# Designing a nanobody against a Burkholderiales response regulator

The target is a two-component system response regulator from Burkholderiales, possibly a single domain of it.

Target sequence: MRTLFVEDNAELREQIGELLAEEGLAVVDCDCAEDALRLYTTQRFDLVITDVSLPQMSGIDLARAILRAQPGAWVVFLSGYALGENLSSFGPHVRALLKPFELEQLQALVEAVRASCSLRA

Starting nanobody, numbered sequentially along the chain: QVQLVESGGGLVQAEGSLRLSCLVSGDVSSNDLMGWYRQAPGKQREFVARIFGDGGKDYADSVRGRFTISKDNSKKTLYLQMGSLQPEDTAVYYCRLFYYDDYWGQGTQVTVSS

In silico complex, binder last:
Amino acid sequence: MRTLFVEDNAELREQIGELLAEEGLAVVDCDCAEDALRLYTTQRFDLVITDVSLPQMSGIDLARAILRAQPGAWVVFLSGYALGENLSSFGPHVRALLKPFELEQLQALVEAVRASCSLRA
Amino acid sequence: QVQLVESGGGLVQAEGSLRLSCLVSGDVSSNDLMGWYRQAPGKQREFVARIFGDGGKDYADSVRGRFTISKDNSKKTLYLQMGSLQPEDTAVYYCRLFYYDDYWGQGTQVTVSS
């Protein structure tokens, strides 16, 4: 399952990237939303995981751009605070993880994405 | 500034074929996501096909197997080869280029008669 992971903090990017790889995800990471969008337009991804607070273009701005292109895309926000917005307004497969998050929360999200991908023809 | 100009639409009989073209002018990258959308009278614009920078392709279920998206980067042209056309394929077809900005063409009419 090909995953785009966006996090500007190098230590968090490495640590969370390793957790994602341990869950069996094929991770392509980057440190800004602009590069993430370029990668997203170049390759097909099954899952996008993005920090909300990114330089210049935010993770929310990135998600909106992705969802304009693919309204059914799986997008997971990583946030240090509870998001006040209704996530369903972004799309049917938009989720959030509040940092710090439990491994079980990540595993449940990954399983939901896997189930969705295996139903594709 | 980016501009998209569709051509190749027209009137065709059921089971016929058409090839749509979309000429892109301006500063664009071969890595940009491009696609075709369509809007039938009284309906919302719907996704038809898209092509990624690496050549990967997605199709709406209603057109899979009948339509083929492709691009020629040297000519800055996106194509949609439409085969086995049915009256329900009648719509205005729009070219889309997506990156930071969202660019749409003016549309080209495709009419499929029974």

All structures and outcomes here are computed predictions, not laboratory measurements.

## Round 1

What happens with F52Q in CDR2 and F98H and Y100W in CDR3? The trio is expected to reduce affinity. Originally, binder Phe52 lies against target Gln43 and Arg44, Phe98 against target Leu37, Thr41, Ala65 and Ala69, and Tyr100 against target Glu34, Leu37 and Met57. The variant has no reliable pose, perhaps because polar groups replace two packing rings, so the starting design remains the baseline.

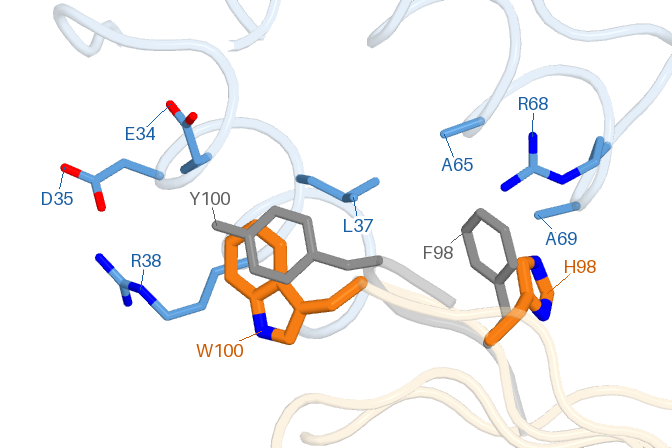
Y100W and F98H, overlaid on the earlier pose near target Leu37, Ala65 and Ala69, with old side chains gray, new ones orange and target residues blue. In every panel, a dashed line is a polar contact in that particular model; the text follows the consensus of the predictions, so the two can differ.

## Round 2

How about N31S in CDR1, together with F52Y and Y100S? These mutations are expected to enhance affinity and become the baseline. Binder Tyr52 keeps the old ring's packing, adds target Thr42 and hydrogen-bonds to target Gln70, plausibly through its new hydroxyl. Binder Ser29, Ser31 and Asp32 all engage target Arg38. These gains may outweigh the losses, which include most contacts at position 100 and the hydrogen bonds of binder Arg50 and Lys57.

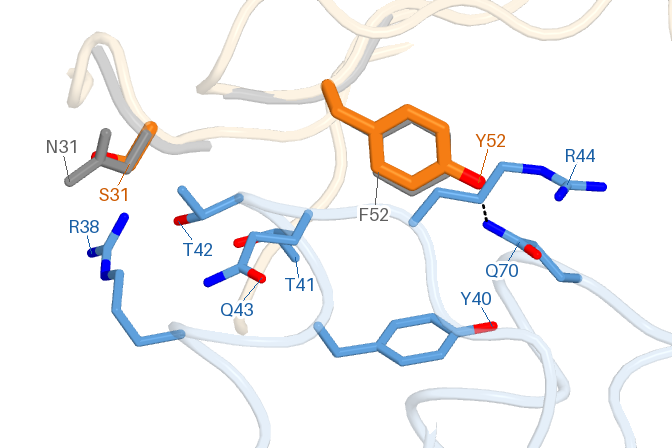
F52Y and N31S near target Arg38, Thr42 and Gln70.

## Round 3

What follows from Y99N and S100V in CDR3? Affinity is expected to rise, and both are carried forward. Binder Val100 packs against target Leu37, which serine only grazed, and binder Phe98 regains that leucine. Meanwhile, position 99 gives up its packing on target Leu37, Arg38 and Thr41, and CDR1 releases target Arg38. Nonpolar contact at position 100 may help, though neither mutation is tested alone.

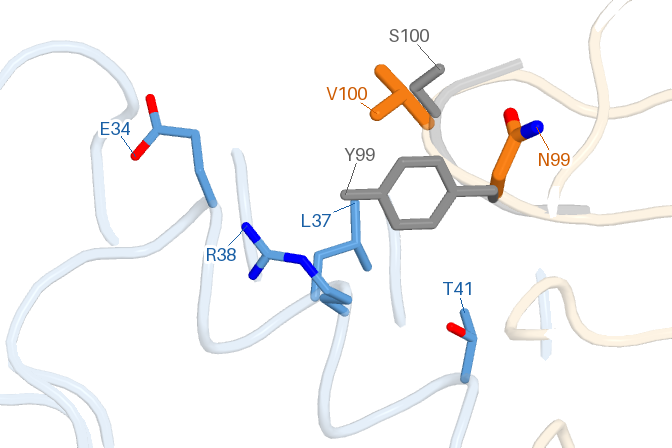
Y99N and S100V near target Leu37, Arg38 and Thr41.

## Round 4

What does Y52I do by itself? It is expected to reduce affinity sharply and is dropped. Binder Tyr52 spans target Thr42, Gln43 and Arg44 while hydrogen-bonding to Gln70. Isoleucine lacks both the flat ring and the hydroxyl, which probably explains why no convincing complex emerges.

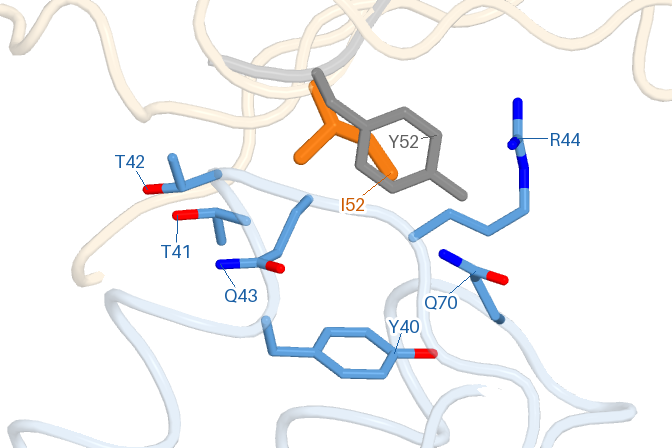
Y52I, overlaid on the earlier pose near target Gln43, Arg44 and Gln70.

## Round 5

How does the binder respond to D32Y and F98G? A large reduction in affinity is expected, so the baseline stands. Binder Asp32 only brushes target Thr41, whereas Phe98 covers target Leu37, Thr41, Ala65 and Ala69. Glycine would leave that largely nonpolar patch bare, a likely reason the pose becomes uncertain, though the new tyrosine may contribute.

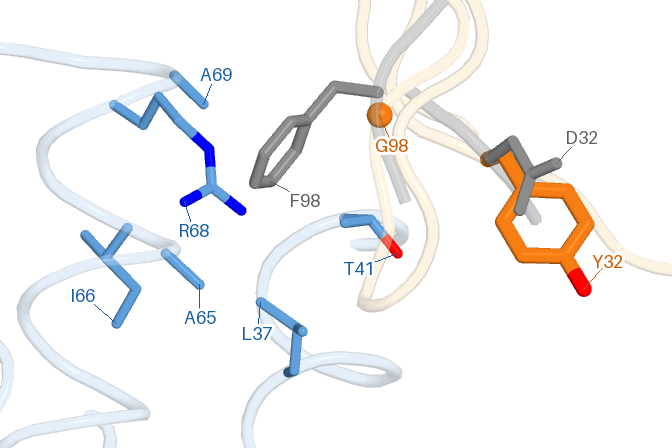
F98G and D32Y near target Leu37, Thr41, Ala65 and Ala69.

## Round 6

And Y52F, G55D and F98E together? They are expected to reduce affinity greatly and are discarded, with no dependable pose. Binder Phe52 cannot donate tyrosine's hydrogen bond to target Gln70, but the starting design docked with phenylalanine there. Binder Gly55 had no steady contact to lose. Placing a charged Glu98 against the target's nonpolar patch is a plausible culprit.

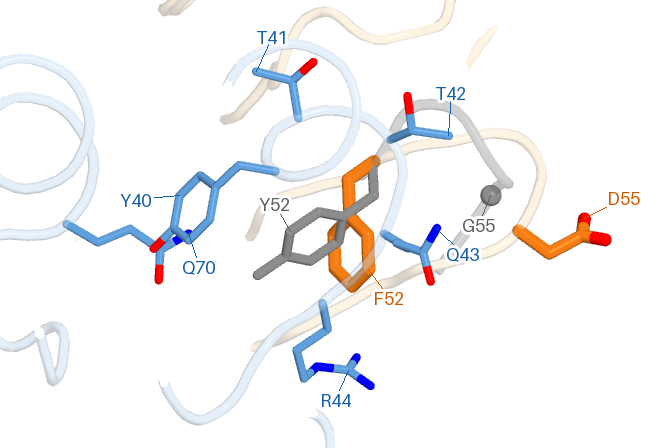
Y52F and G55D, overlaid on the earlier pose near target Thr42, Arg44 and Gln70.

## Round 7

What comes of V100Y, which restores the original residue? This mutation is expected to enhance affinity, and it joins the baseline. Valine reached only target Leu37, while tyrosine also packs against target Met57 and Ala65. The larger ring probably buries more nonpolar surface. Round 2 may therefore have advanced despite losing this tyrosine.

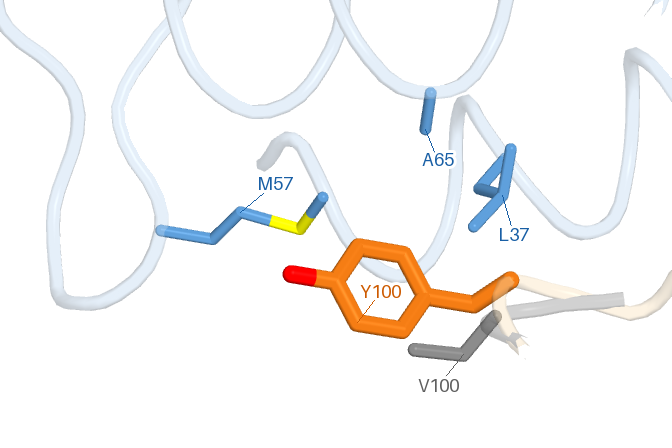
V100Y near target Leu37, Met57 and Ala65.

## Round 8

What is the effect of L33R in CDR1? Expected affinity falls steeply, and leucine stays. Binder Leu33 rests on target Thr41, and with arginine the model finds no trustworthy arrangement. A long, charged side chain is probably hard to accommodate at this packing site.

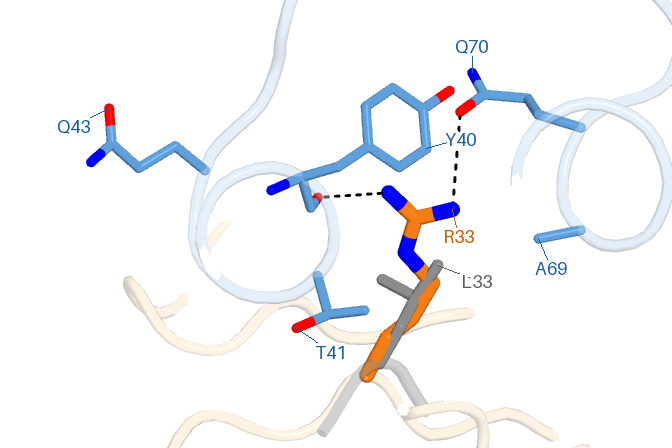
L33R near target Thr41, Ala69 and Gln70.

## Round 9

Where do S31N and D32N lead? The pair is expected to reduce affinity and is not kept. Binder residue 31 retains its backbone hydrogen bond to target Thr41, and residue 32 still only skims that threonine. The contacts do not explain the decline.

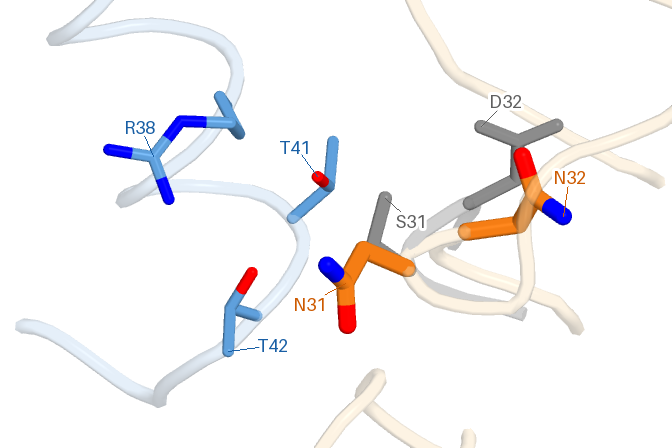
S31N and D32N near target Arg38, Thr41 and Thr42.

## Round 10

What about R50K and D58Y in CDR2, with R96T in CDR3? A severe reduction in affinity is expected, leaving the baseline unchanged. Binder Arg50 lies against target Gln70, Asp58 forms a salt bridge with target Arg44, and Arg96 hydrogen-bonds to the backbone of target Arg68 and Ala69. Tyrosine lacks the charge and threonine the reach to preserve those polar links, which may be why docking becomes unreliable.

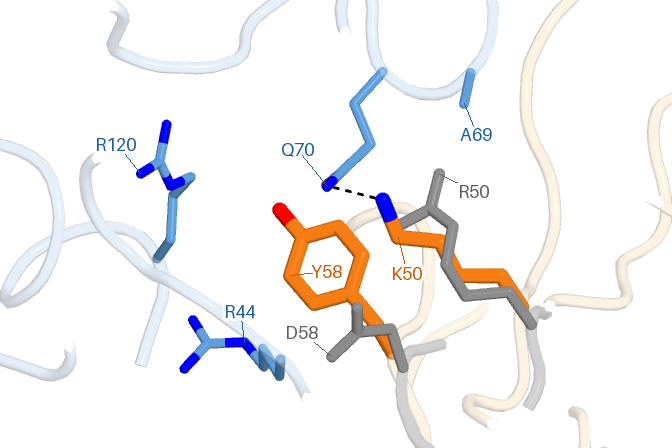
R50K and D58Y near target Arg44, Ala69 and Gln70.

## Round 11

How does S31D fare alone? It is expected to leave affinity about the same, so serine stays. Binder Asp31 keeps the backbone hydrogen bond to target Thr41 and adds a salt bridge to target Arg38. That attraction may only repay the cost of pulling water away from both charges.

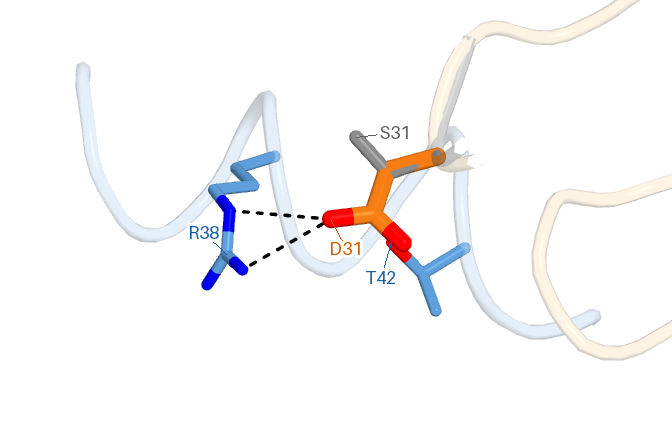
S31D near target Arg38 and Thr42.

## Round 12

What do Y52D and D58N bring to CDR2? They are expected to reduce affinity drastically, and neither is retained. The binder loses the ring lying along target Thr42 to Arg44, as well as the charge paired with Arg44. No credible pose results, and round 4 suggests that losing the tyrosine could be enough.

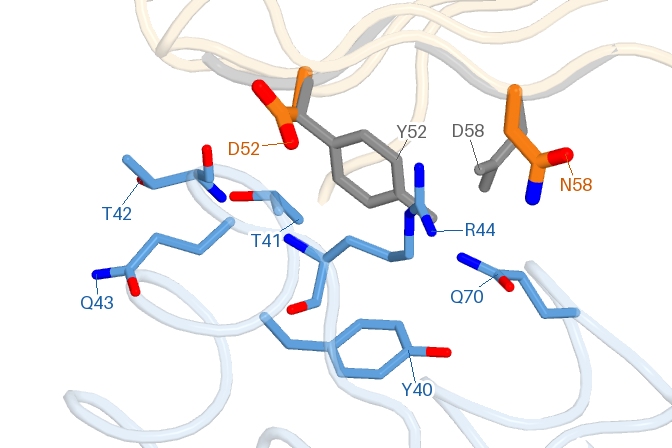
Y52D and D58N, overlaid on the earlier pose near target Gln43, Arg44 and Gln70.

## Round 13

What if D32Y, D58E and D102K are combined? Affinity is expected to drop far below the baseline, which stands. Binder Glu58 keeps the charge that suited target Arg44 but is longer, while Lys102 puts a positive charge where aspartate grazed target Arg68. Tyr32 adds bulk near target Thr41, as in round 5. Without a settled pose, the causes cannot be separated.

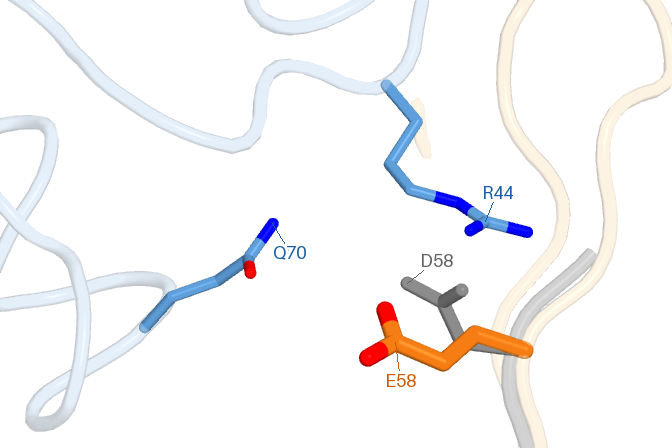
D58E, overlaid on the earlier pose near target Arg44 and Gln70.

## Round 14

How do L33D, D54L and N99Q play out? This set is expected to reduce affinity heavily and is left behind, its placement uncertain. Binder Asp33 puts a charge where leucine packed on target Thr41. Leu54 may disturb the turn where aspartate nestled against target Thr42 and Gln43 and made a backbone hydrogen bond to Thr42. Binder Asn99 had little contact to lose.

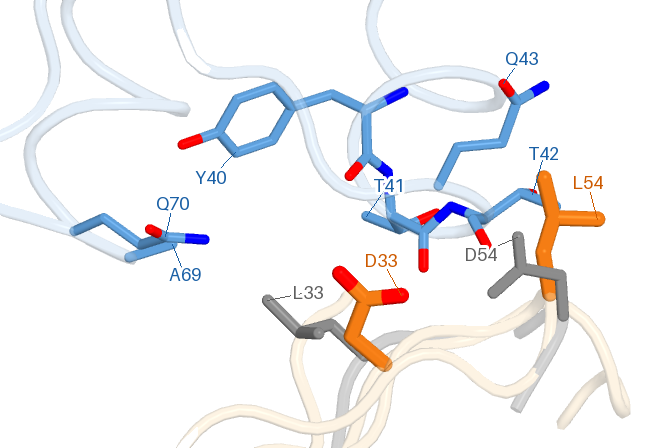
D54L and L33D, overlaid on the earlier pose near target Thr41, Thr42 and Gln43.

## Round 15

What does R96K change? It is expected to reduce affinity sharply, so arginine stays. Binder Arg96 hydrogen-bonds to the backbone of target Arg68 and Ala69, which lysine scarcely reaches. Since both are positive, arginine's length and forked array of hydrogen-bond donors appear to be what counts.

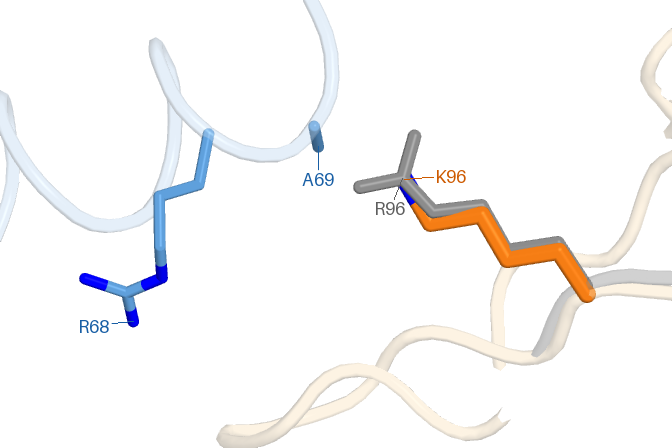
R96K near target Arg68 and Ala69.

## Round 16

What results from K57W and Y100I? Reduced affinity is expected, and the baseline holds. Binder Trp57 loses the backbone hydrogen bond to target Arg44. Ile100 retains target Leu37 but gives up Met57 and Ala65, resembling the earlier valine. Either loss could contribute.

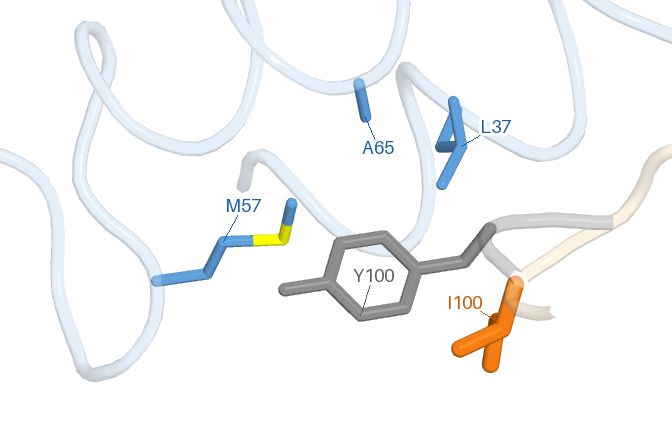
Y100I near target Leu37, Met57 and Ala65.

## The resulting design

The best design comes from round 7 and differs from the start by N31S, F52Y and Y99N. Its interface is confidently modelled, and its predicted affinity is far higher.

Final sequence: QVQLVESGGGLVQAEGSLRLSCLVSGDVSSSDLMGWYRQAPGKQREFVARIYGDGGKDYADSVRGRFTISKDNSKKTLYLQMGSLQPEDTAVYYCRLFNYDDYWGQGTQVTVSS

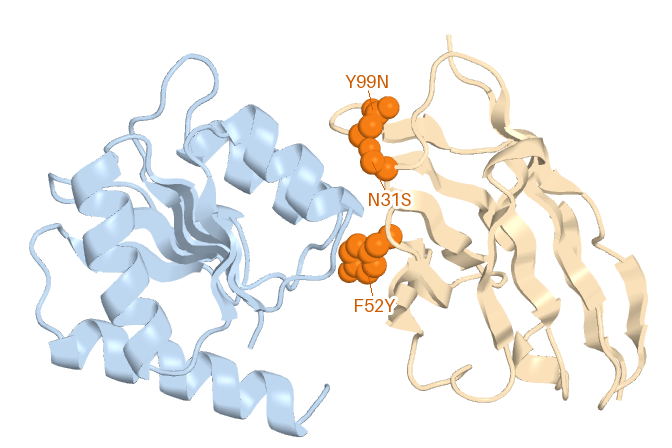
The final complex, with the target pale blue, the binder pale orange and side chains that differ from the start as orange spheres.

## What this target wants

The predictions favor three aromatic binder residues: Tyr52 along target Thr42 to Arg44 with a hydrogen bond to Gln70, Phe98 over target Thr41, Ala65 and Ala69, and Tyr100 across target Leu37, Met57 and Ala65. They also favor Leu33 on target Thr41 and Arg96 reaching the backbone of target Arg68 and Ala69. Binder Asp58 pairs with target Arg44, while the backbone of binder residues 31, 53, 54 and 57 supplies further hydrogen bonds. The evidence for Phe98 and Asp58 is less direct, as neither is mutated alone.

The predictions argue against charge at binder position 33, lysine at 96 and probably at 98 any small or polar residue, as well as against trading either tyrosine for a branched aliphatic side chain. An extra salt bridge to target Arg38 brings no clear predicted gain.